Engineer: The target is 1,4-alpha-glucan branching enzyme: MAEAKTTTNHDEIRQWVEARGGRPTVVEGTEGKDGEGLLRIDFAEPDDKLQPIDWDTFFKTFDDRDLAFLHQDKTAGGKPSRFFKFVRRDAETQRG

The starting nanobody, numbered sequentially rather than by an antibody scheme: DVQLVESGGGLVHPGGSLRLSCAASGRTFSIEFMGWFRQAPGKDREFVAAIYWSGGSTYYADSVQGRFTISRDNDKNSVYLQMNSLKPEDTAVYYCAAFADGDGDDYGVLDIYWGRGTQVTVSS

Co-folded model of the target and the binder:
């Protein structure tokens, strides 16, 4: 059965994303002076709505905003899933 | 597609407050973020604030941090921008934006929808 998991582990997130051909980005026009912004994973060809960033910037922003990564590994049909959400961290996520 | 209707703009004195509202309709189940941008005459459109639809984390531009508060009402598919301690520099057209995932096989591809804007003028 397909199921969703939540994580704050940087290596787990990076591996999940890269295995699916994804890359870390911020939404165009939301970046501040230090390159932080609204985080997004991009799985498509380059998109002028999304600006690629390095993983170091992505994870600094991710931690600073108390985000967690909700993700599904497989669809109900058994194919790799690209479903993800950024959610707020809670005590369970921080301890896991 | 997503349709956005803004309201709440107007004229206020410096130090005053306004509350902007934006109601989303259409394919709202795909919204990932909503937020506000603004554009003053002769300037580029700039980011103001955003809220993640799931979980409610917020993000603010430095220029408004501590003065503006973004919030949401998921039942009404709406976001609000409470603007306090307004300054003449806040004068702009304020645009609501919704950032939505594509549907079907395009999940993960970001679509951006814009409202038509509402004028905020801060003047003595």
């Amino acid at each position: 059965m397909a199921e969703a998991k939540t994580t704050t582990n940087h290596d787990e997130i990076r591996q999940w994303v890269e295995a699916r051909g994804g890359r870390p980005t911020v939404v165009e026009g939301t970046e501040g002076k230090d390159g932080e912004g609204l985080l997004r994973i991009d799985f498509a060809e380059p998109d002028d709505k999304l600006q690629p960033i390095d993983w170091d910037t992505f994870f600094k922003t991710f931690d600073d905003r108390d985000l967690a990564f909700l993700h599904q590994d497989k669809t109900a049909g058994g194919k790799p899933s690209r479903f993800f959400k950024f959610v707020r961290r809670d005590a369970e996520t921080q301890r896991g | 597609d997503v349709q956005l209707v803004e309201s709440g703009g107007g004229l206020v004195h410096p130090g005053g407050s306004l509350r902007l509202s934006c109601a989303a309709s259409g394919r709202t189940f795909s919204i990932e973020f909503m937020g506000w941008f603004r554009q003053a005459p002769g300037k580029d459109r700039e980011f103001v604030a955003a809220i993640y639809w799931s979980g409610g984390s917020t993000y603010y531009a430095d220029s408004v941090q501590g003065r503006f508060t973004i919030s949401r009402d998921n039942d009404k598919n709406s976001v609000y921008l409470q603007m306090n301690s307004l300054k003449p520099e806040d004068t702009a057209v304020y645009y609501c934006a919704a950032f939505a995932d594509g549907d079907g096989d395009d999940y993960g591809v970001l679509d951006i929808y814009w409202g038509r804007g509402t004028q905020v003028t801060v003047s003595s």

Analyst: All structures and binding outcomes here are computed, not measured.

Engineer: In the binder's CDR2, Tyr52 rests against target Leu38, Leu67 and Phe86 and hydrogen-bonds to Leu39's backbone. In CDR3, Val109 grazes target Arg40 and Ala44. Would Tyr52→Met + Val109→Trp help or hurt?

Analyst: Hurt, badly, in the prediction. No reliable complex emerges. Methionine lacks tyrosine's ring and hydroxyl, and tryptophan may be too bulky, but either swap could be responsible.

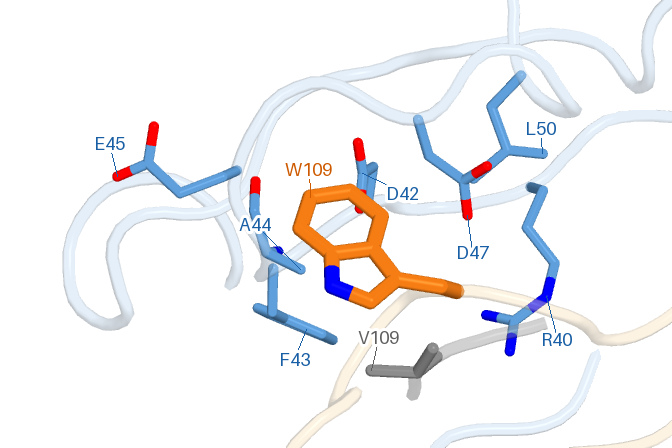
Val109→Trp overlaid on the earlier pose near target Arg40 and Ala44, with the old side chain gray, the new one orange and target residues blue. The close-ups each come from a single predicted structure, whose polar contacts are dashed; the text goes by what most predictions agree on, which may be fewer bonds.

Engineer: Binder Ser57, in CDR2, only brushes target Arg65, Leu67 and Arg88. Would I regret ordering Ser57→Lys + Val109→Leu?

Analyst: Probably; predicted binding gets far worse, with no dependable pose. Lysine may be repelled by the two arginines, though the leucine could also contribute.

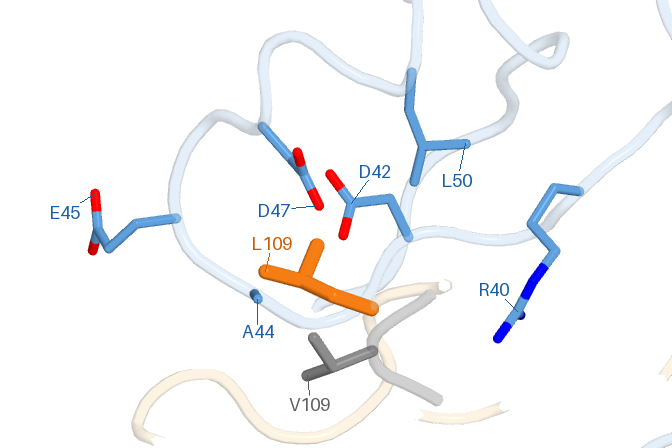
Val109→Leu overlaid on the earlier pose near target Arg40 and Ala44.

Engineer: Binder Ser54, also in CDR2, lightly touches target Lys85, Phe86 and Val87. Is Tyr52→Arg + Ser54→Leu enhancing, neutral or detrimental?

Analyst: Strongly detrimental, as modelled. The binder's placement becomes uncertain. Arginine would bring charge into tyrosine's hydrophobic patch, a plausible cost that can't be separated from leucine's effect.

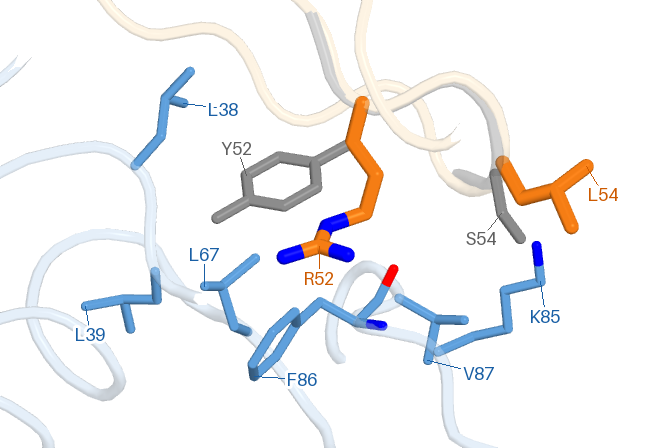
Tyr52→Arg + Ser54→Leu overlaid on the earlier pose near target Leu38, Leu67 and Phe86.

Engineer: Binder Phe33, in CDR1, leans on target Leu38, and the backbone of CDR3's Gly108 hydrogen-bonds to target Arg40. Does Phe33→Leu + Gly108→Ala show enhanced affinity over the current lead?

Analyst: No, predicted affinity is greatly diminished, and no convincing complex forms. Even a methyl might disturb a loop that relies on glycine, but the change at 33 confounds that reading.

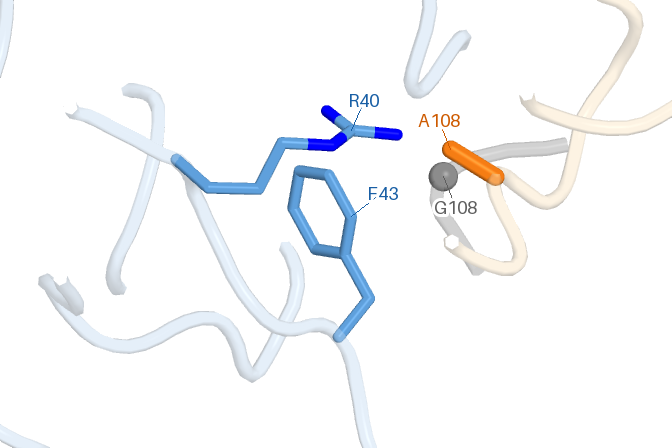
Gly108→Ala beside target Arg40 and Phe43.

Engineer: Binder Tyr107, in CDR3, lies against target Arg82 and Phe83 and hydrogen-bonds to Phe84's backbone. Would Phe33→Leu + Tyr107→Lys help or hurt?

Analyst: It's predicted to hurt severely, leaving no trustworthy pose. Lysine gives up an aromatic face and puts positive charge near target Arg82. Still, both mutants with Phe33→Leu fare poorly, so that swap remains a suspect.

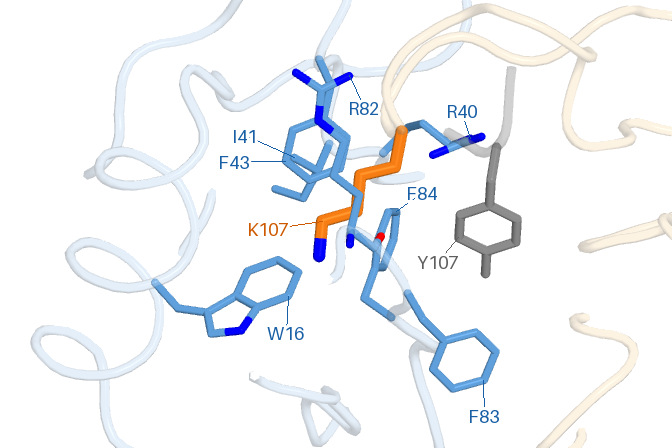
Tyr107→Lys overlaid on the earlier pose near target Arg82, Phe83 and Phe84.

Engineer: Binder Gly56, in CDR2, just skims target Arg88. Is Gly56→Ser something I'd regret?

Analyst: Probably; computed binding falls sharply and the pose becomes unreliable. So faint a contact doesn't explain that. Perhaps the loop needs a backbone shape that glycine adopts most easily.

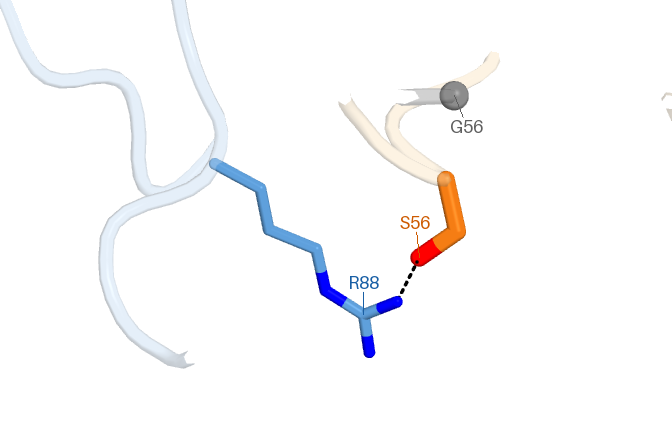
Gly56→Ser beside target Arg88.

Engineer: Binder Phe33 and Tyr52 both contact target Leu38. How would you classify Phe33→Arg + Tyr52→Glu?

Analyst: Heavily detrimental, by prediction, with no credible complex. Two charged side chains replace rings at a hydrophobic surface, and shedding their water is probably costly.

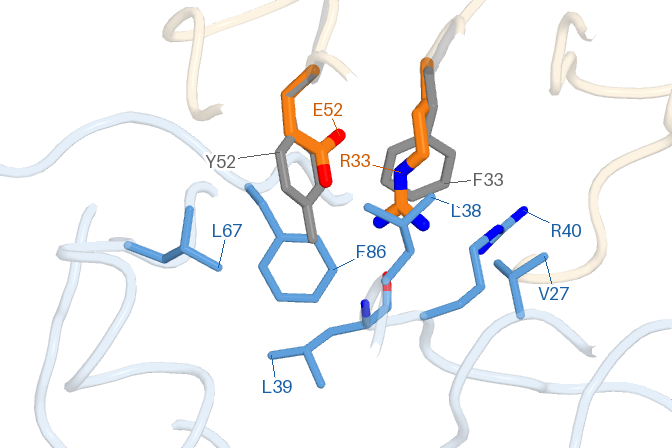
Tyr52→Glu + Phe33→Arg overlaid on the earlier pose near target Leu38, Leu67 and Phe86.

Engineer: Back to binder Tyr107, beside target Arg82, Phe83 and Phe84. Does Tyr107→Trp beat the current lead?

Analyst: Yes, predicted affinity is enhanced, and this becomes the current lead. Tryptophan keeps the hydrogen bond to target Phe84's backbone and spreads across Arg82, Phe83, Phe84 and Lys85. Binder Gly108 trades its bond with target Arg40 for a backbone bond with Phe43, while binder Val109 settles against target Ala44. The larger ring system probably covers this aromatic patch better.

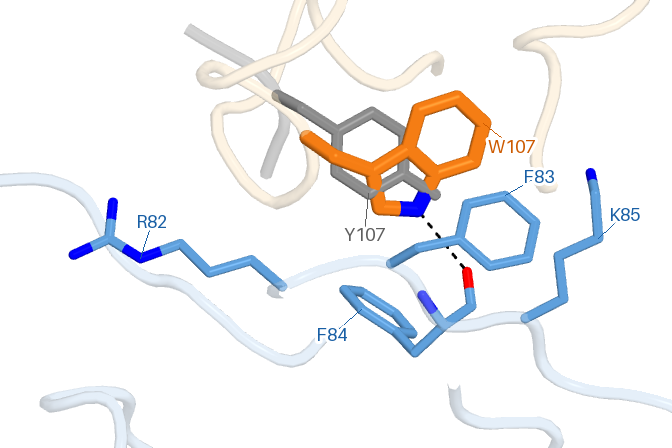
Tyr107→Trp beside target Arg82, Phe83, Phe84 and Lys85.

Engineer: Binder Tyr59, in CDR2, hydrogen-bonds to target Thr30's backbone and touches Gly37, Leu38 and Arg65. CDR3's Ile112 rests on target Lys49. Would Tyr59→Lys + Ile112→Ser help or hurt?

Analyst: Hurt considerably, the prediction says, and the docking is uncertain. Lysine would bring like charge toward target Arg65, and serine offers little to cover Lys49's hydrocarbon stem. Either could matter.

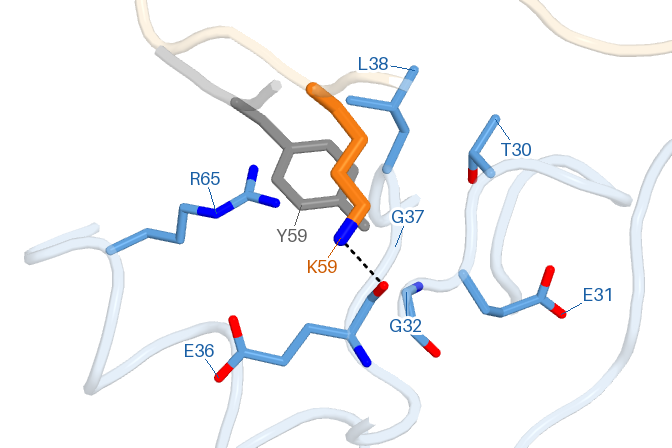
Tyr59→Lys beside target Thr30, Gly37, Leu38 and Arg65.

Engineer: Would I regret Tyr52→Leu + Ile112→Phe, at the binder's contacts with the target's Leu38 patch and Lys49?

Analyst: Probably; expected binding is much worse, without a reliable pose. Leucine is hydrophobic but can't make tyrosine's hydrogen bond to target Leu39. Phenylalanine may also fit poorly at 112.

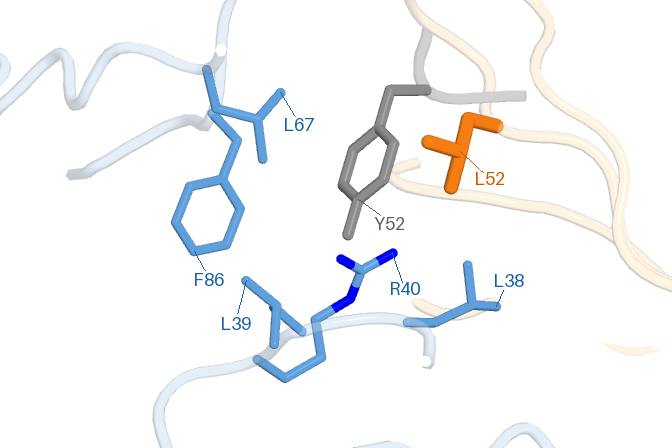
Tyr52→Leu beside target Leu38, Leu39, Leu67 and Phe86.

Engineer: Binder Ser54 now grazes the target from Lys85 through Arg88. Is Ser54→Lys enhancing, neutral or detrimental?

Analyst: Markedly detrimental in the model, which can't place the binder with confidence. A long, positive side chain probably clashes electrostatically with target Lys85 and Arg88.

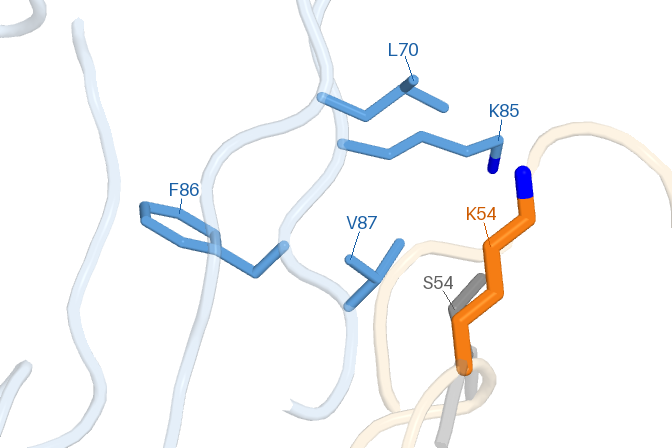
Ser54→Lys overlaid on the earlier pose near target Lys85, Phe86 and Val87.

Engineer: Binder Asp101, in CDR3, forms a salt bridge with target Arg40. Does Asp101→Tyr improve on the current lead?

Analyst: No, predicted affinity is much diminished. Tyrosine only brushes target Arg40 and Lys85. Binder Trp107 gains a backbone bond to Arg40, but Gly108 and Val109 lose their hold on target Phe43 and Ala44. Losing the charge pair likely unsettles the loop.

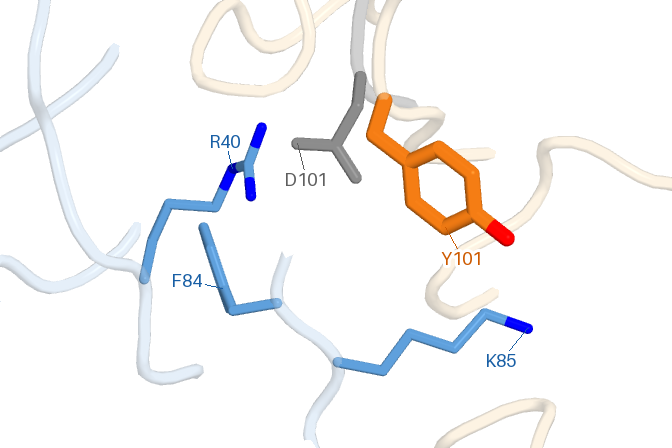
Asp101→Tyr beside target Arg40, Phe84 and Lys85.

Engineer: Binder Phe33 currently contacts target Val27, Leu38 and Arg40, and binder Tyr59 still bonds to target Thr30 beside Gly37, Leu38 and Arg65. Would Phe33→Gln + Tyr59→Trp help or hurt?

Analyst: Help, by a large predicted margin, making this the current lead. Glutamine keeps touching target Leu38 and adds a hydrogen bond to Leu39's backbone. Tryptophan retains the Thr30 bond and lies across target Glu36, Gly37 and Arg65. Binder Thr58 and Phe99 gain backbone bonds to target Arg65 and Arg40 respectively, though the framework loses some contact. Pairing shape with hydrogen bonding probably suits this exposed backbone, but neither swap can take the credit alone.

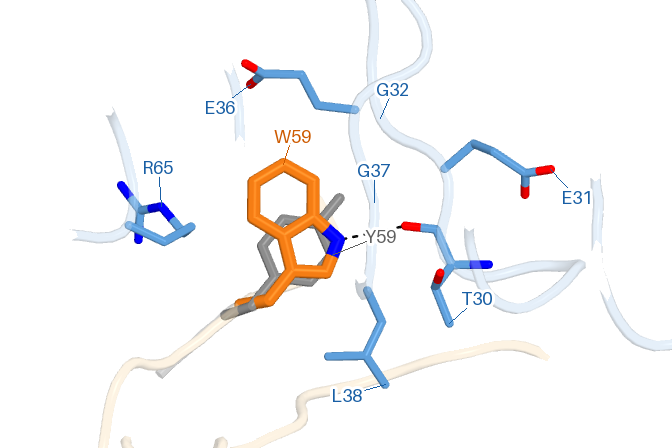
Tyr59→Trp beside target Thr30, Glu36, Gly37 and Arg65.

Engineer: Binder Ser54 now sits against target Val87, and the backbone of CDR3's Ala100 bonds to target Arg40. Would I regret Ser54→Asp + Ala100→Asp?

Analyst: Not really; predicted binding is about unchanged, so the current lead stays. Asp54 forms a salt bridge with target Lys85 in place of the Val87 contact, and Asp100 keeps the backbone bond. Binder Gln33 gains a bond to target Arg40 while Phe99 loses one. Gains and losses may simply cancel.

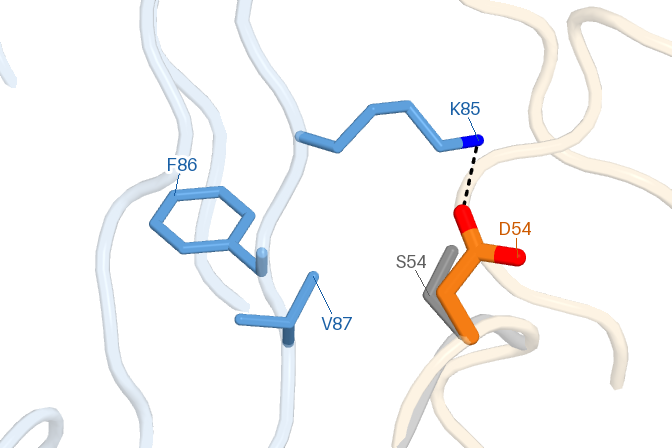
Ser54→Asp beside target Lys85, Phe86 and Val87.

Engineer: Binder Gly55, in CDR2, hardly reaches target Arg88, and binder Asp101 pairs with target Arg40. How do you classify Gly55→Ser + Asp101→Glu?

Analyst: Enhancing, as computed, and it becomes the current lead. Serine nestles against target Val87 and Arg88. Glutamate preserves the salt bridge and also reaches target Phe84. Both add contact, which may outweigh binder Arg72 now sitting near the like-charged target Arg88. Their separate shares are unknown.

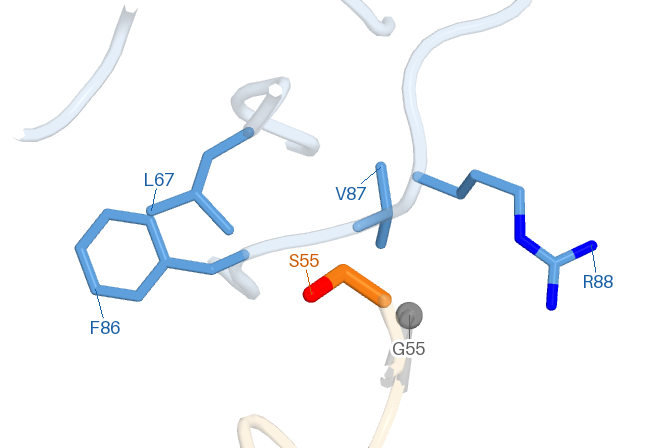
Gly55→Ser beside target Val87 and Arg88.

Engineer: Binder Gln33 holds target Leu38 and Leu39's backbone, while binder Trp107 covers target Phe83 and Phe84 and bonds to the latter's backbone. Does reverting both, Gln33→Phe + Trp107→Tyr, enhance affinity?

Analyst: No, predicted affinity is diminished. Phenylalanine touches target Val27 and Leu38 but can't bond to Leu39, and tyrosine contacts only Phe83. Backbone bonds to target Arg40 and Lys49 appear elsewhere, while one to Phe86 disappears. The lost hydrogen bonds and aromatic coverage likely dominate, though the two swaps aren't separated.

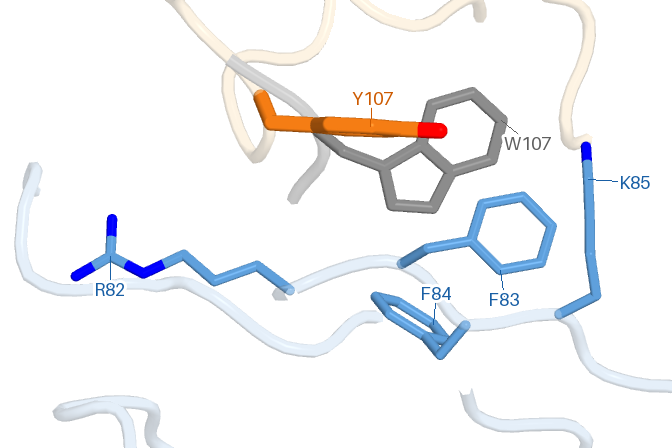
Trp107→Tyr beside target Phe83 and Phe84.

Engineer: Binder Glu32, in CDR1, touches target Phe86 and bonds to its backbone. Binder Tyr52 retains its original contacts. Would Glu32→Asp + Tyr52→Met help or hurt?

Analyst: Hurt substantially, according to the prediction. Aspartate forms a salt bridge with target Arg40 instead of holding Phe86. Methionine touches only Phe86, giving up Leu38, Leu39 and Leu67, and binder Ser54 and Ser57 lose contacts too. The new charge pair apparently can't offset all that.

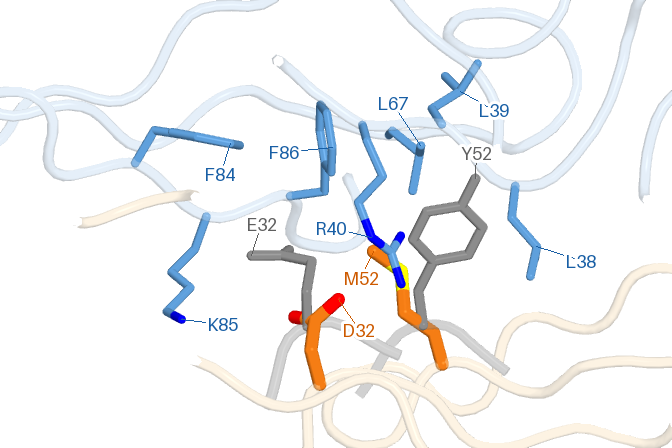
Tyr52→Met + Glu32→Asp beside target Leu38, Arg40 and Phe86.

Engineer: Which design comes out best overall?

Analyst: The one carrying Phe33→Gln + Gly55→Ser + Tyr59→Trp + Asp101→Glu + Tyr107→Trp. It's predicted to bind far better than the start, with a confidently modelled interface: DVQLVESGGGLVHPGGSLRLSCAASGRTFSIEQMGWFRQAPGKDREFVAAIYWSSGSTWYADSVQGRFTISRDNDKNSVYLQMNSLKPEDTAVYYCAAFAEGDGDDWGVLDIYWGRGTQVTVSS

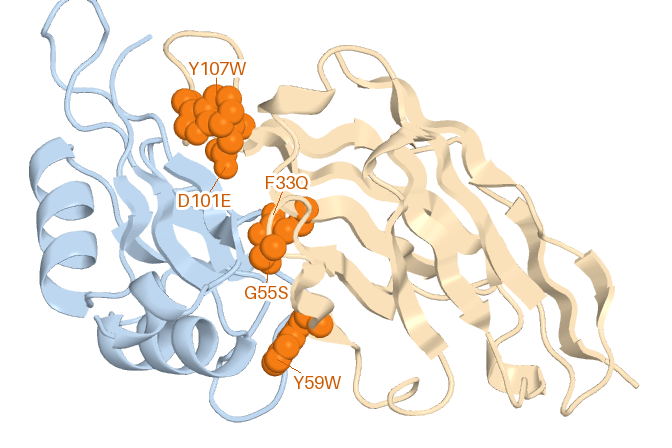
The final complex, with the target pale blue, the binder pale orange and side chains that differ from the start as orange spheres.

Engineer: So what does this target want from a binder?

Analyst: The predictions favor aromatics that also make hydrogen bonds: binder Trp107 on target Phe83 and Phe84, Trp59 by target Thr30 and Arg65, and Tyr52 on target Leu38, Leu67 and Phe86. Every mutant replacing Tyr52 fares far worse, although each carries a second swap.

They also favor an acid at binder 101 facing target Arg40, with Gln33 and Glu32 reaching the backbone of target Leu39 and Phe86. Small residues suit the binder's CDR2 tip: serine at 54 and 55, and glycine at 56.

They disfavor positive charge near the target's Lys85 and Arg88, most clearly at binder 54, as well as serine at 56 and trading away the acid at 101. An extra salt bridge is no guarantee of better predicted binding, especially when it displaces an existing contact.